The surface covered by this minibinder lay on the putative acetyltransferase YjbC from Capnocytophaga canimorsus. It comprised an acidic loop, the helix that follows it, and a neighbouring patch of strand with exposed nonpolar side chains.

Target sequence: MTLQWQNILDTEDLYFSQIWQIYQEAFPVTEKRNLQQQKRILKNQNYNLSAIFSSGTIAGLIGWWDFPSLRFIEHIAIAEKFRGGGLGSQFLNEFIEQNNKPILLEVEKPEDEISVRRIEFYKRLGFHLNIVDYLQPPYQKEQEPLPLFVMTYPKASSQQQIDVFVENHHQEIYFD

Starting binder: MTEEEMKARLAELAEELYEDIMAIRAGNSSREESKERFEELLEEYEEIDKRLNGGEETRIPALLRSLYEEAAEQ

In silico complex, binder last:
């Protein structure tokens, strides 16, 4: 059964408050936008925020960027009560199949059980983990950049290819 | 070794293991040049990992080995 998706275009959307609650619960303060930042980024034509529905109920979200040559998944979350049923893999498979552009996402380095399980989840879906020098810019001015690794689909990427992504897209993503 | 010292050592070992994998991917090393060192570092990682986790290793060493093998095969 295909999942139901709905794009959320602004903070006045009927579903925004439910999506925002999931967003606030799923991500630490250092890895997400505040409300005013989110309102601004929703105006960017390359940015998309979609609600994921399970049987008519909002079960998750994806915040992602649709660039000409690649898709960047910035945030993806399944609400806690819907986890464990394969919903995340179904949704990501449907996202992958929407078009043939490669996909890039960031992951924490594999230094604890949660980070390893997340990497293994993406690897099972065909993503490749790239051991690279990569820094996520902070969402808040007084925070430090976060060292991360990058996973890519359908092929692994070199340090040089990841540096090109940074050069072309970090300003738009992290420096409104 | 205290728990805090063991965690710090694991972080150091992980960085060295990452550097070995990166060097192979960049063409600055090979399996022949790196295998013995990588295995020695990973064995120490596995030992400390087991001590921190009640005698059972986490899934991290297996993941690191698979990443090394992937890099060495490209």
């Amino acid at each position: 059964m295909t999942l139901q998706w709905q794009n959320i275009l602004d903070t006045e959307d009927l579903y925004f408050s439910q999506i925002w609650q999931i967003y606030q619960e799923a991500f630490p303060v250092t890895e997400k936008r505040n409300l005013q930042q989110q309102k601004r980024i929703l105006k960017n034509q390359n940015y998309n925020l979609s609600a994921i529905f399970s049987s008519g109920t909002i079960a998750g979200l994806i915040g992602w960027w649709d660039f000409p040559s690649l898709r960047f998944i910035e945030h993806i979350a399944i609400a806690e009560k819907f986890r464990g049923g394969g919903l995340g893999s179904q949704f990501l498979n449907e996202f992958i199949e929407q078009n043939n552009k490669p996909i890039l996402l960031e992951v924490e380095k594999p230094e604890d059980e949660i980070s390893v399980r997340r990497i293994e989840f993406y690897k099972r879906l065909g993503f490749h983990l790239n051991i690279v020098d990569y820094l996520q810019p902070p969402y808040q001015k007084e925070q430090e950049p976060l060292p991360l690794f990058v996973m890519t689909y359908p092929k692994a990427s070199s340090q040089q290819q990841i540096d090109v992504f940074v050069e072309n897209h970090h300003q738009e993503i992290y420096f409104d | 070794m205290t728990e805090e010292e063991m965690k710090a050592r694991l972080a150091e070992l992980a960085e060295e293991l990452y550097e070995d994998i990166m060097a192979i991917r960049a063409g600055n090393s090979s399996r022949e040049e790196s295998k013995e060192r990588f295995e020695e570092l990973l064995e120490e990682y596995e030992e400390i990992d087991k001590r921190l986790n009640g005698g059972e290793e986490t899934r991290i060493p297996a993941l690191l080995r698979s990443l090394y093998e992937e890099a060495a095969e490209q």

All structures were computed, and every change in binding was a prediction rather than a measurement.

The binder had 74 residues, so every residue numbered above 100 here belongs to the target. Binder helix 1 laid Y18, I21 and M22 against target I131, while helix 3 set I60 and L63 against P110 and V116, and L67 against L129. Three salt bridges joined binder to target: E15 to K109, R59 to E120 and E70 to K123. Each round edited the baseline, the best design up to that point.

Round 1 introduced Y18F+M22K+L63I, which was predicted to strengthen binding. Without the hydroxyl, F18 kept I131 and F149 and also packed against K109, P110 and E111. K22 gave up V132 but formed a salt bridge with D133, while I63 lost touch with K123. The broader ring contact and new charge pair were plausible contributors, though neither was tested alone. This became the baseline.

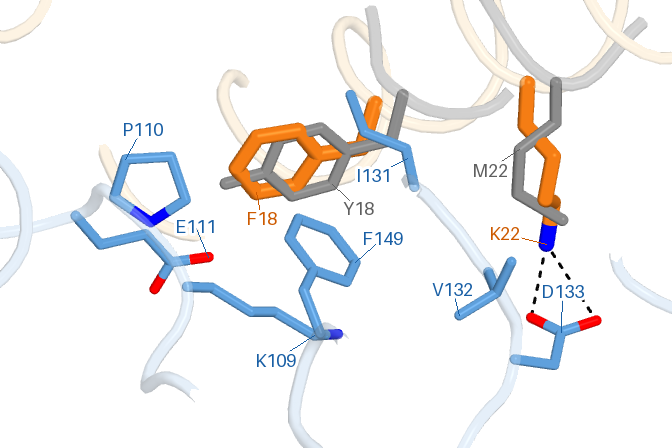
Y18F and M22K near target K109 to E111, I131 to D133 and F149, with old side chains gray, new ones orange and target residues blue. Throughout, dashed lines are the polar contacts of just the one model drawn; the text goes by what most predictions agree on, which may be fewer bonds.

In round 2, Y45K+T58N+R59Y was expected to leave the binder far less able to bind. R59 had paired with E120 and made a backbone hydrogen bond to E113; the uncharged tyrosine did neither. Loop residue 58 lost its packing on E113, and residue 45 in helix 2 its marginal contact with E111. The baseline was kept.

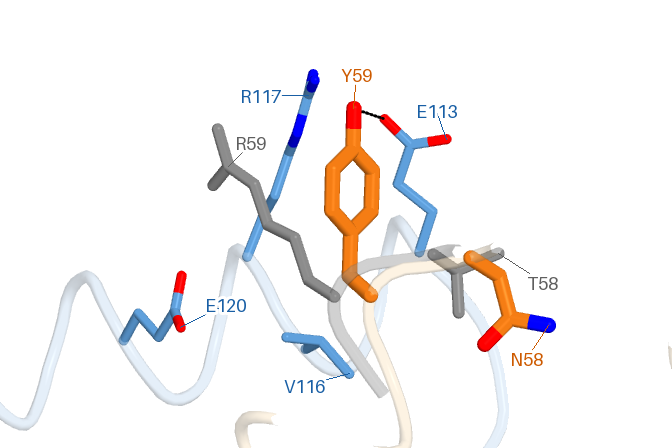
R59Y and T58N beside target E113, V116, R117 and E120.

The prediction for E15W+I60K in round 3 was a large loss. The variant could not be placed reliably on the target, so any explanation rested on the old contacts. Tryptophan could not replace the E15 salt bridge to K109, and lysine put a charge where I60 had packed against E111, D112 and V116. Both edits were discarded.

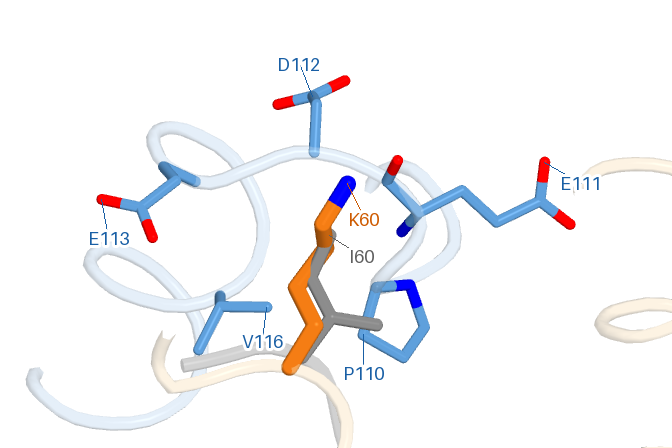
I60K laid onto the baseline's pose, with target P110 to E113 and V116.

With I63V+E70L, round 4 was predicted to fall far behind the baseline. Valine, one carbon shorter, still touched P110 and V116 but no longer reached I119. Leucine gave up the salt bridge to K123 and found nothing in its place. Helix 3 thus lost two holds, and the variant was dropped.

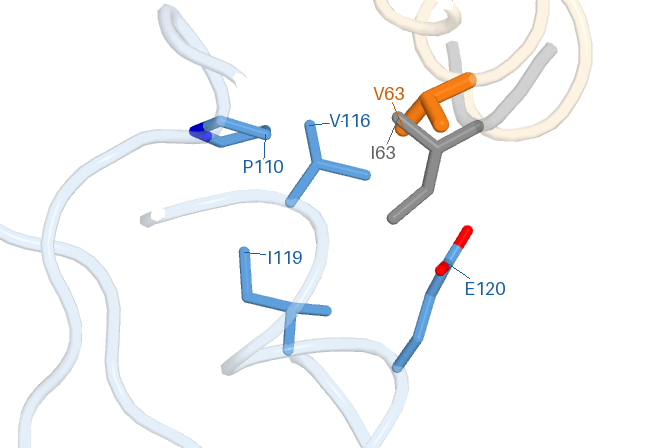
I63V facing target P110, V116, I119 and E120.

Once E15K+I60R was in the sequence in round 5, computed affinity was much lower. The charge reversal at 15 removed the pairing with K109. R60 hydrogen-bonded to the backbone of E111 but left V116, and binder T58 and R59 gained contacts with E113. These additions apparently did not repay the losses, and the baseline stood.

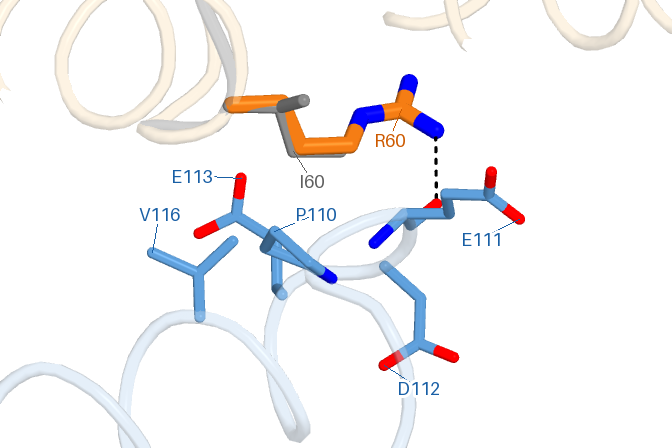
I60R among target P110 to E113 and V116.

Round 6 tried E16A+A26E, both in helix 1, and predicted binding strengthened. Position 16 had no stable contact before or after, and E26 merely grazed Q159, so the contacts did not explain the gain. Both edits were carried forward.

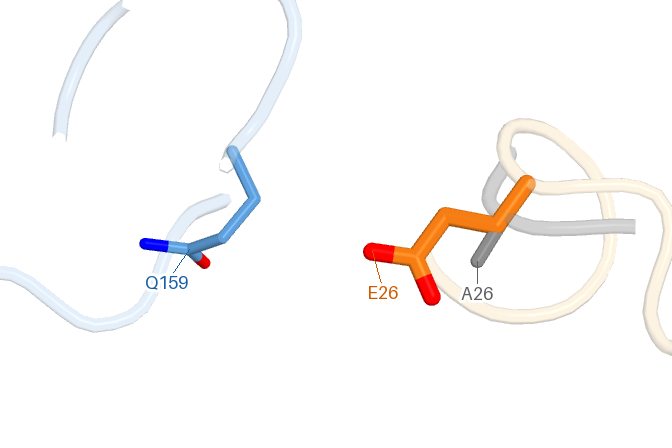
A26E near target Q159.

The R59E+I63L variant of round 7 was predicted to bind far less well. L63 touched the same three residues as I63. E59, however, lost the bond to E113 and the salt bridge to E120, bringing a negative charge to an already acidic patch. That made it the likelier cause, although the edits were not separated. Neither was kept.

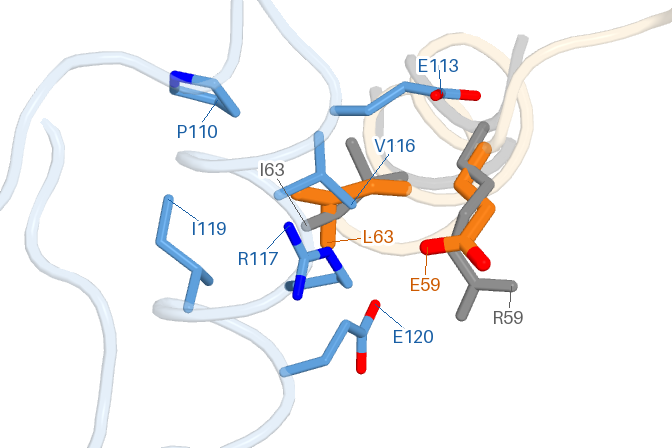
I63L and R59E against target P110, E113, V116, R117, I119 and E120.

For F18Y+E70Q in round 8, the modelled result was a large loss, with no dependable binding geometry. The edits restored a hydroxyl to the ring lying between P110 and F149 and removed the charge that paired with K123. Since the starting design had accommodated Y18, tyrosine alone was not an obvious explanation. The baseline stayed.

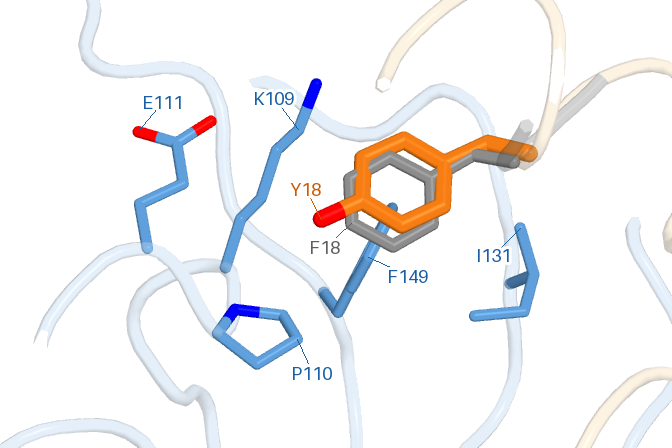
F18Y with target K109 to E111, I131 and F149.

Round 9 brought R25K+I60E, which the baseline was predicted to outperform by far. No trustworthy complex emerged. R25 had only brushed L129, N130 and A156, whereas glutamate at 60 replaced a nonpolar packing residue and would have faced the like charges of E111 and D112. The pair was set aside.

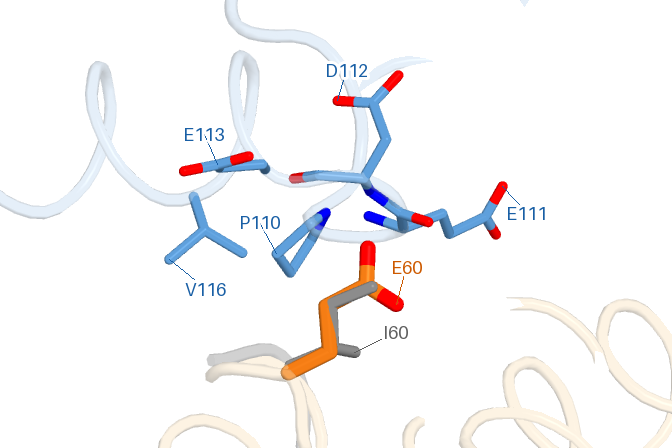
I60E beside target P110 to E113 and V116.

With K22Q+I60V in round 10, expected affinity fell sharply, and the binder's position was again uncertain. Glutamine lacked the charge to pair with D133. Valine preserved the branched, nonpolar character of I60 but shortened it, perhaps too much to span the loop and V116. Neither edit was retained.

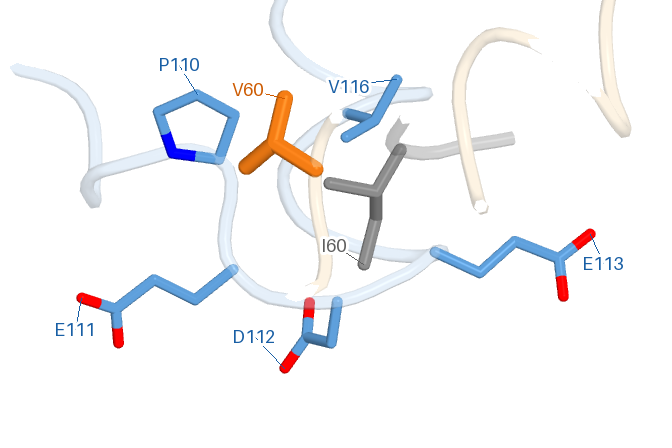
I60V beside target P110 to E113 and V116.

In round 11, F18M+R25K+E70P was predicted to weaken binding greatly, and it yielded no reliable placement. Methionine exchanged a flat ring with broad contacts for a flexible chain. Proline removed the partner of K123 and could have distorted helix 3. The share due to R25K was unknown, and all three were dropped.

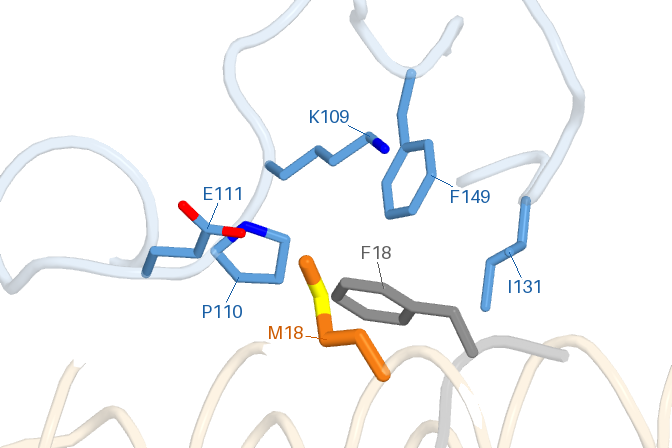
F18M with target K109 to E111, I131 and F149.

Round 12's A14H+R25K was expected to make a much poorer binder. H14 kept alanine's packing on E111 and added a hydrogen bond to the P110 backbone, but binder F18 lost K109 and E111. The larger residue may have crowded its neighbour one helical turn away. K25, like the arginine, made only faint contacts. The baseline remained.

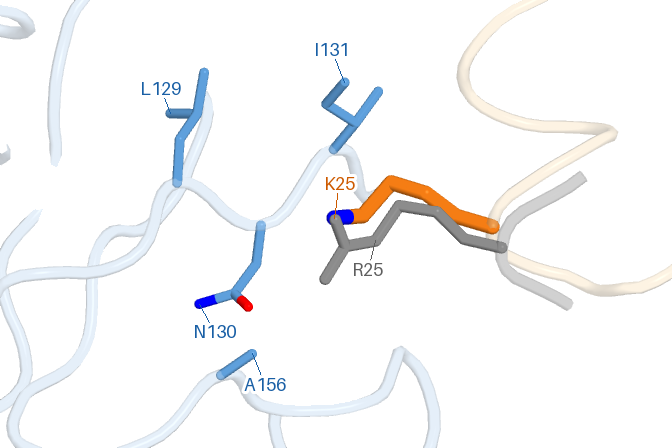
R25K near target L129, N130, I131 and A156.

The forecast for R25W+I60H+L67F in round 13 was a large loss. All three edits put rings at the interface, including where I60 had met the acidic loop and L67 had rested on L129. Poor fit was possible, but without a credible complex no clash could be located. The variant was abandoned.

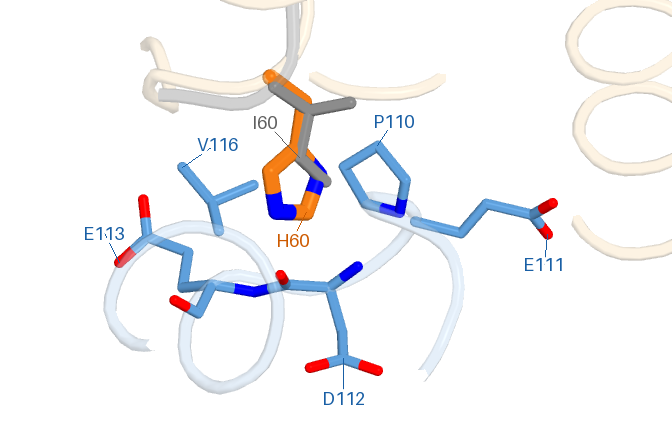
I60H laid onto the baseline's pose, with target P110 to E113 and V116.

Round 14 tested K22L+L67M+E70S, and the baseline was predicted to be by far the better binder. The variant's placement was unresolved. Leucine and serine removed the salt bridges to D133 and K123 together, probably a greater change than offering L129 a methionine. None was kept.

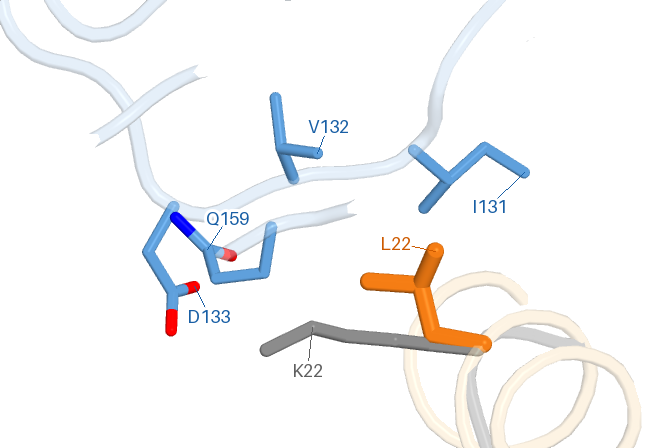
K22L laid onto the baseline's pose, with target I131, V132, D133 and Q159.

After R59F+I60V in round 15, predicted affinity was much lower, again without a dependable structure. Phenylalanine could not pair with E120, and valine trimmed the adjacent packing residue, altering both of these neighbouring contacts with V116. The baseline was unchanged.

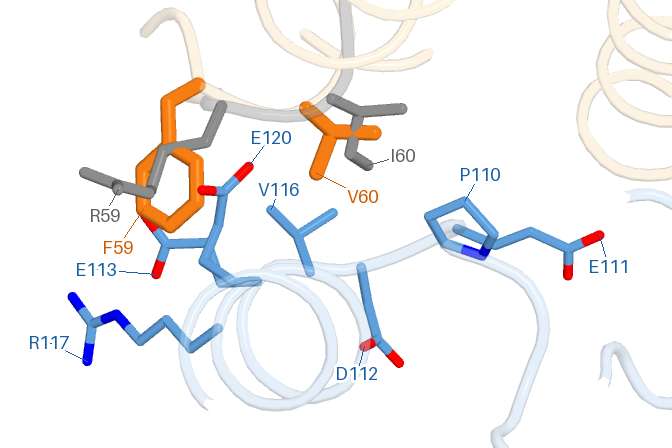
I60V and R59F with target P110 to E113, V116, R117 and E120.

Round 16 combined A14G+I21H+I63E, which was computed to weaken binding severely and left the binding mode uncertain. Glutamate would have put a charge against nonpolar P110, V116 and I119. Glycine removed the methyl group touching E111 and tends to destabilize helices, while histidine replaced a light contact with I131. The edits were discarded.

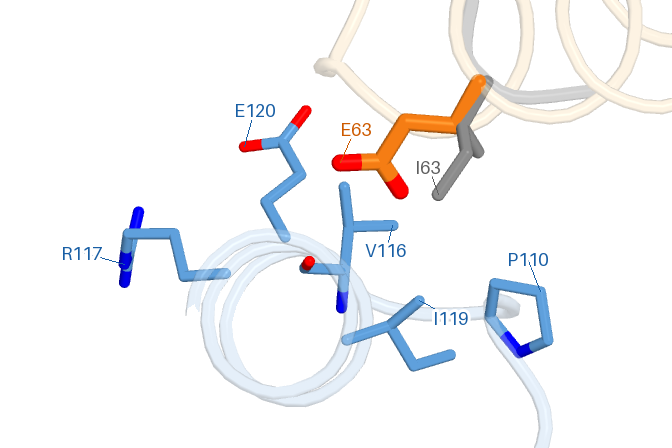
I63E laid onto the baseline's pose, with target P110, V116, R117, I119 and E120.

The A14N+E26Q variant of round 17 was expected to bind far more weakly. Q26 grazed Q159 as before. Like histidine earlier, N14 bonded to the P110 backbone while binder F18 lost K109 and E111, again suggesting crowding. Binder I63 also lost I119, and a new salt bridge from R59 to E113 apparently did not compensate. The baseline held.

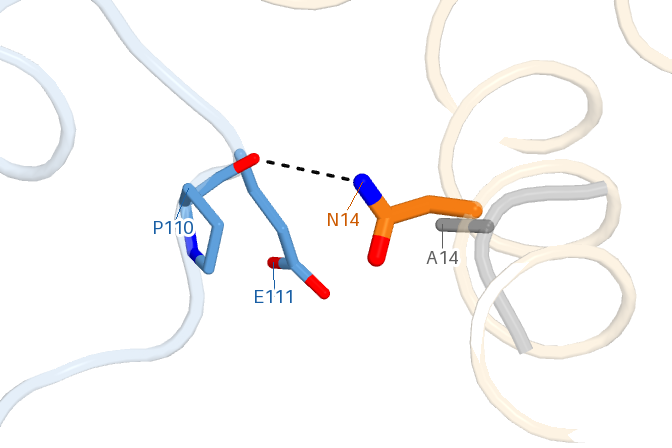
A14N beside target P110 and E111.

For K35T+I63F in round 18, the prediction was a gain. Position 35, in helix 2, made no lasting contact in either form. F63 kept P110, V116 and I119 and extended to E120 and K123. The ring probably covered more of the target helix, including the carbon stems of those charged side chains, although K35T could not be excluded as a contributor. Both edits were kept.

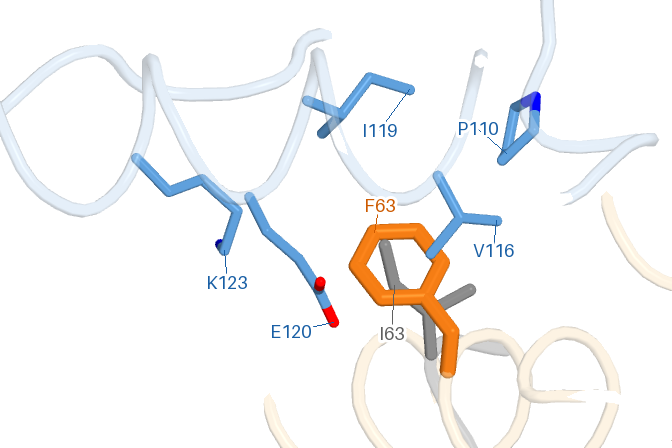
I63F against target P110, V116, I119, E120 and K123.

The best design overall therefore carried E16A+Y18F+M22K+A26E+K35T+L63F. It was predicted to bind far better than the starting design, with a confidently modelled interface.

Final binder: MTEEEMKARLAELAEALFEDIKAIREGNSSREESTERFEELLEEYEEIDKRLNGGEETRIPAFLRSLYEEAAEQ

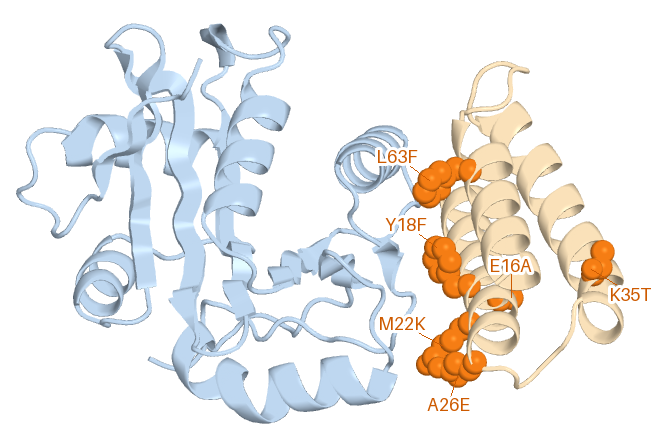
The final complex, with the target pale blue, the binder pale orange and side chains that differ from the start as orange spheres.

On this target, the predictions favored two binder phenylalanines flanking P110: F18 towards the loop and F149, and F63 along V116, I119 and K123. Around them, they favored a small alanine at 14, isoleucine at 60 against the loop, and nonpolar I21 and L67 on I131 and L129. The preferred charges complemented the target, with K22 pairing with D133, R59 with E120 and E70 with K123. In the final model, K22 also hydrogen-bonded to Q159, and R25 to the L129 backbone.

The predictions disfavored variants that broke those salt bridges, shortened or charged position 63, or replaced A14, R25 or I60. New backbone hydrogen bonds did not make up for lost packing. Because every round changed several residues, these preferences were inferences, firmest where different combinations pointed the same way.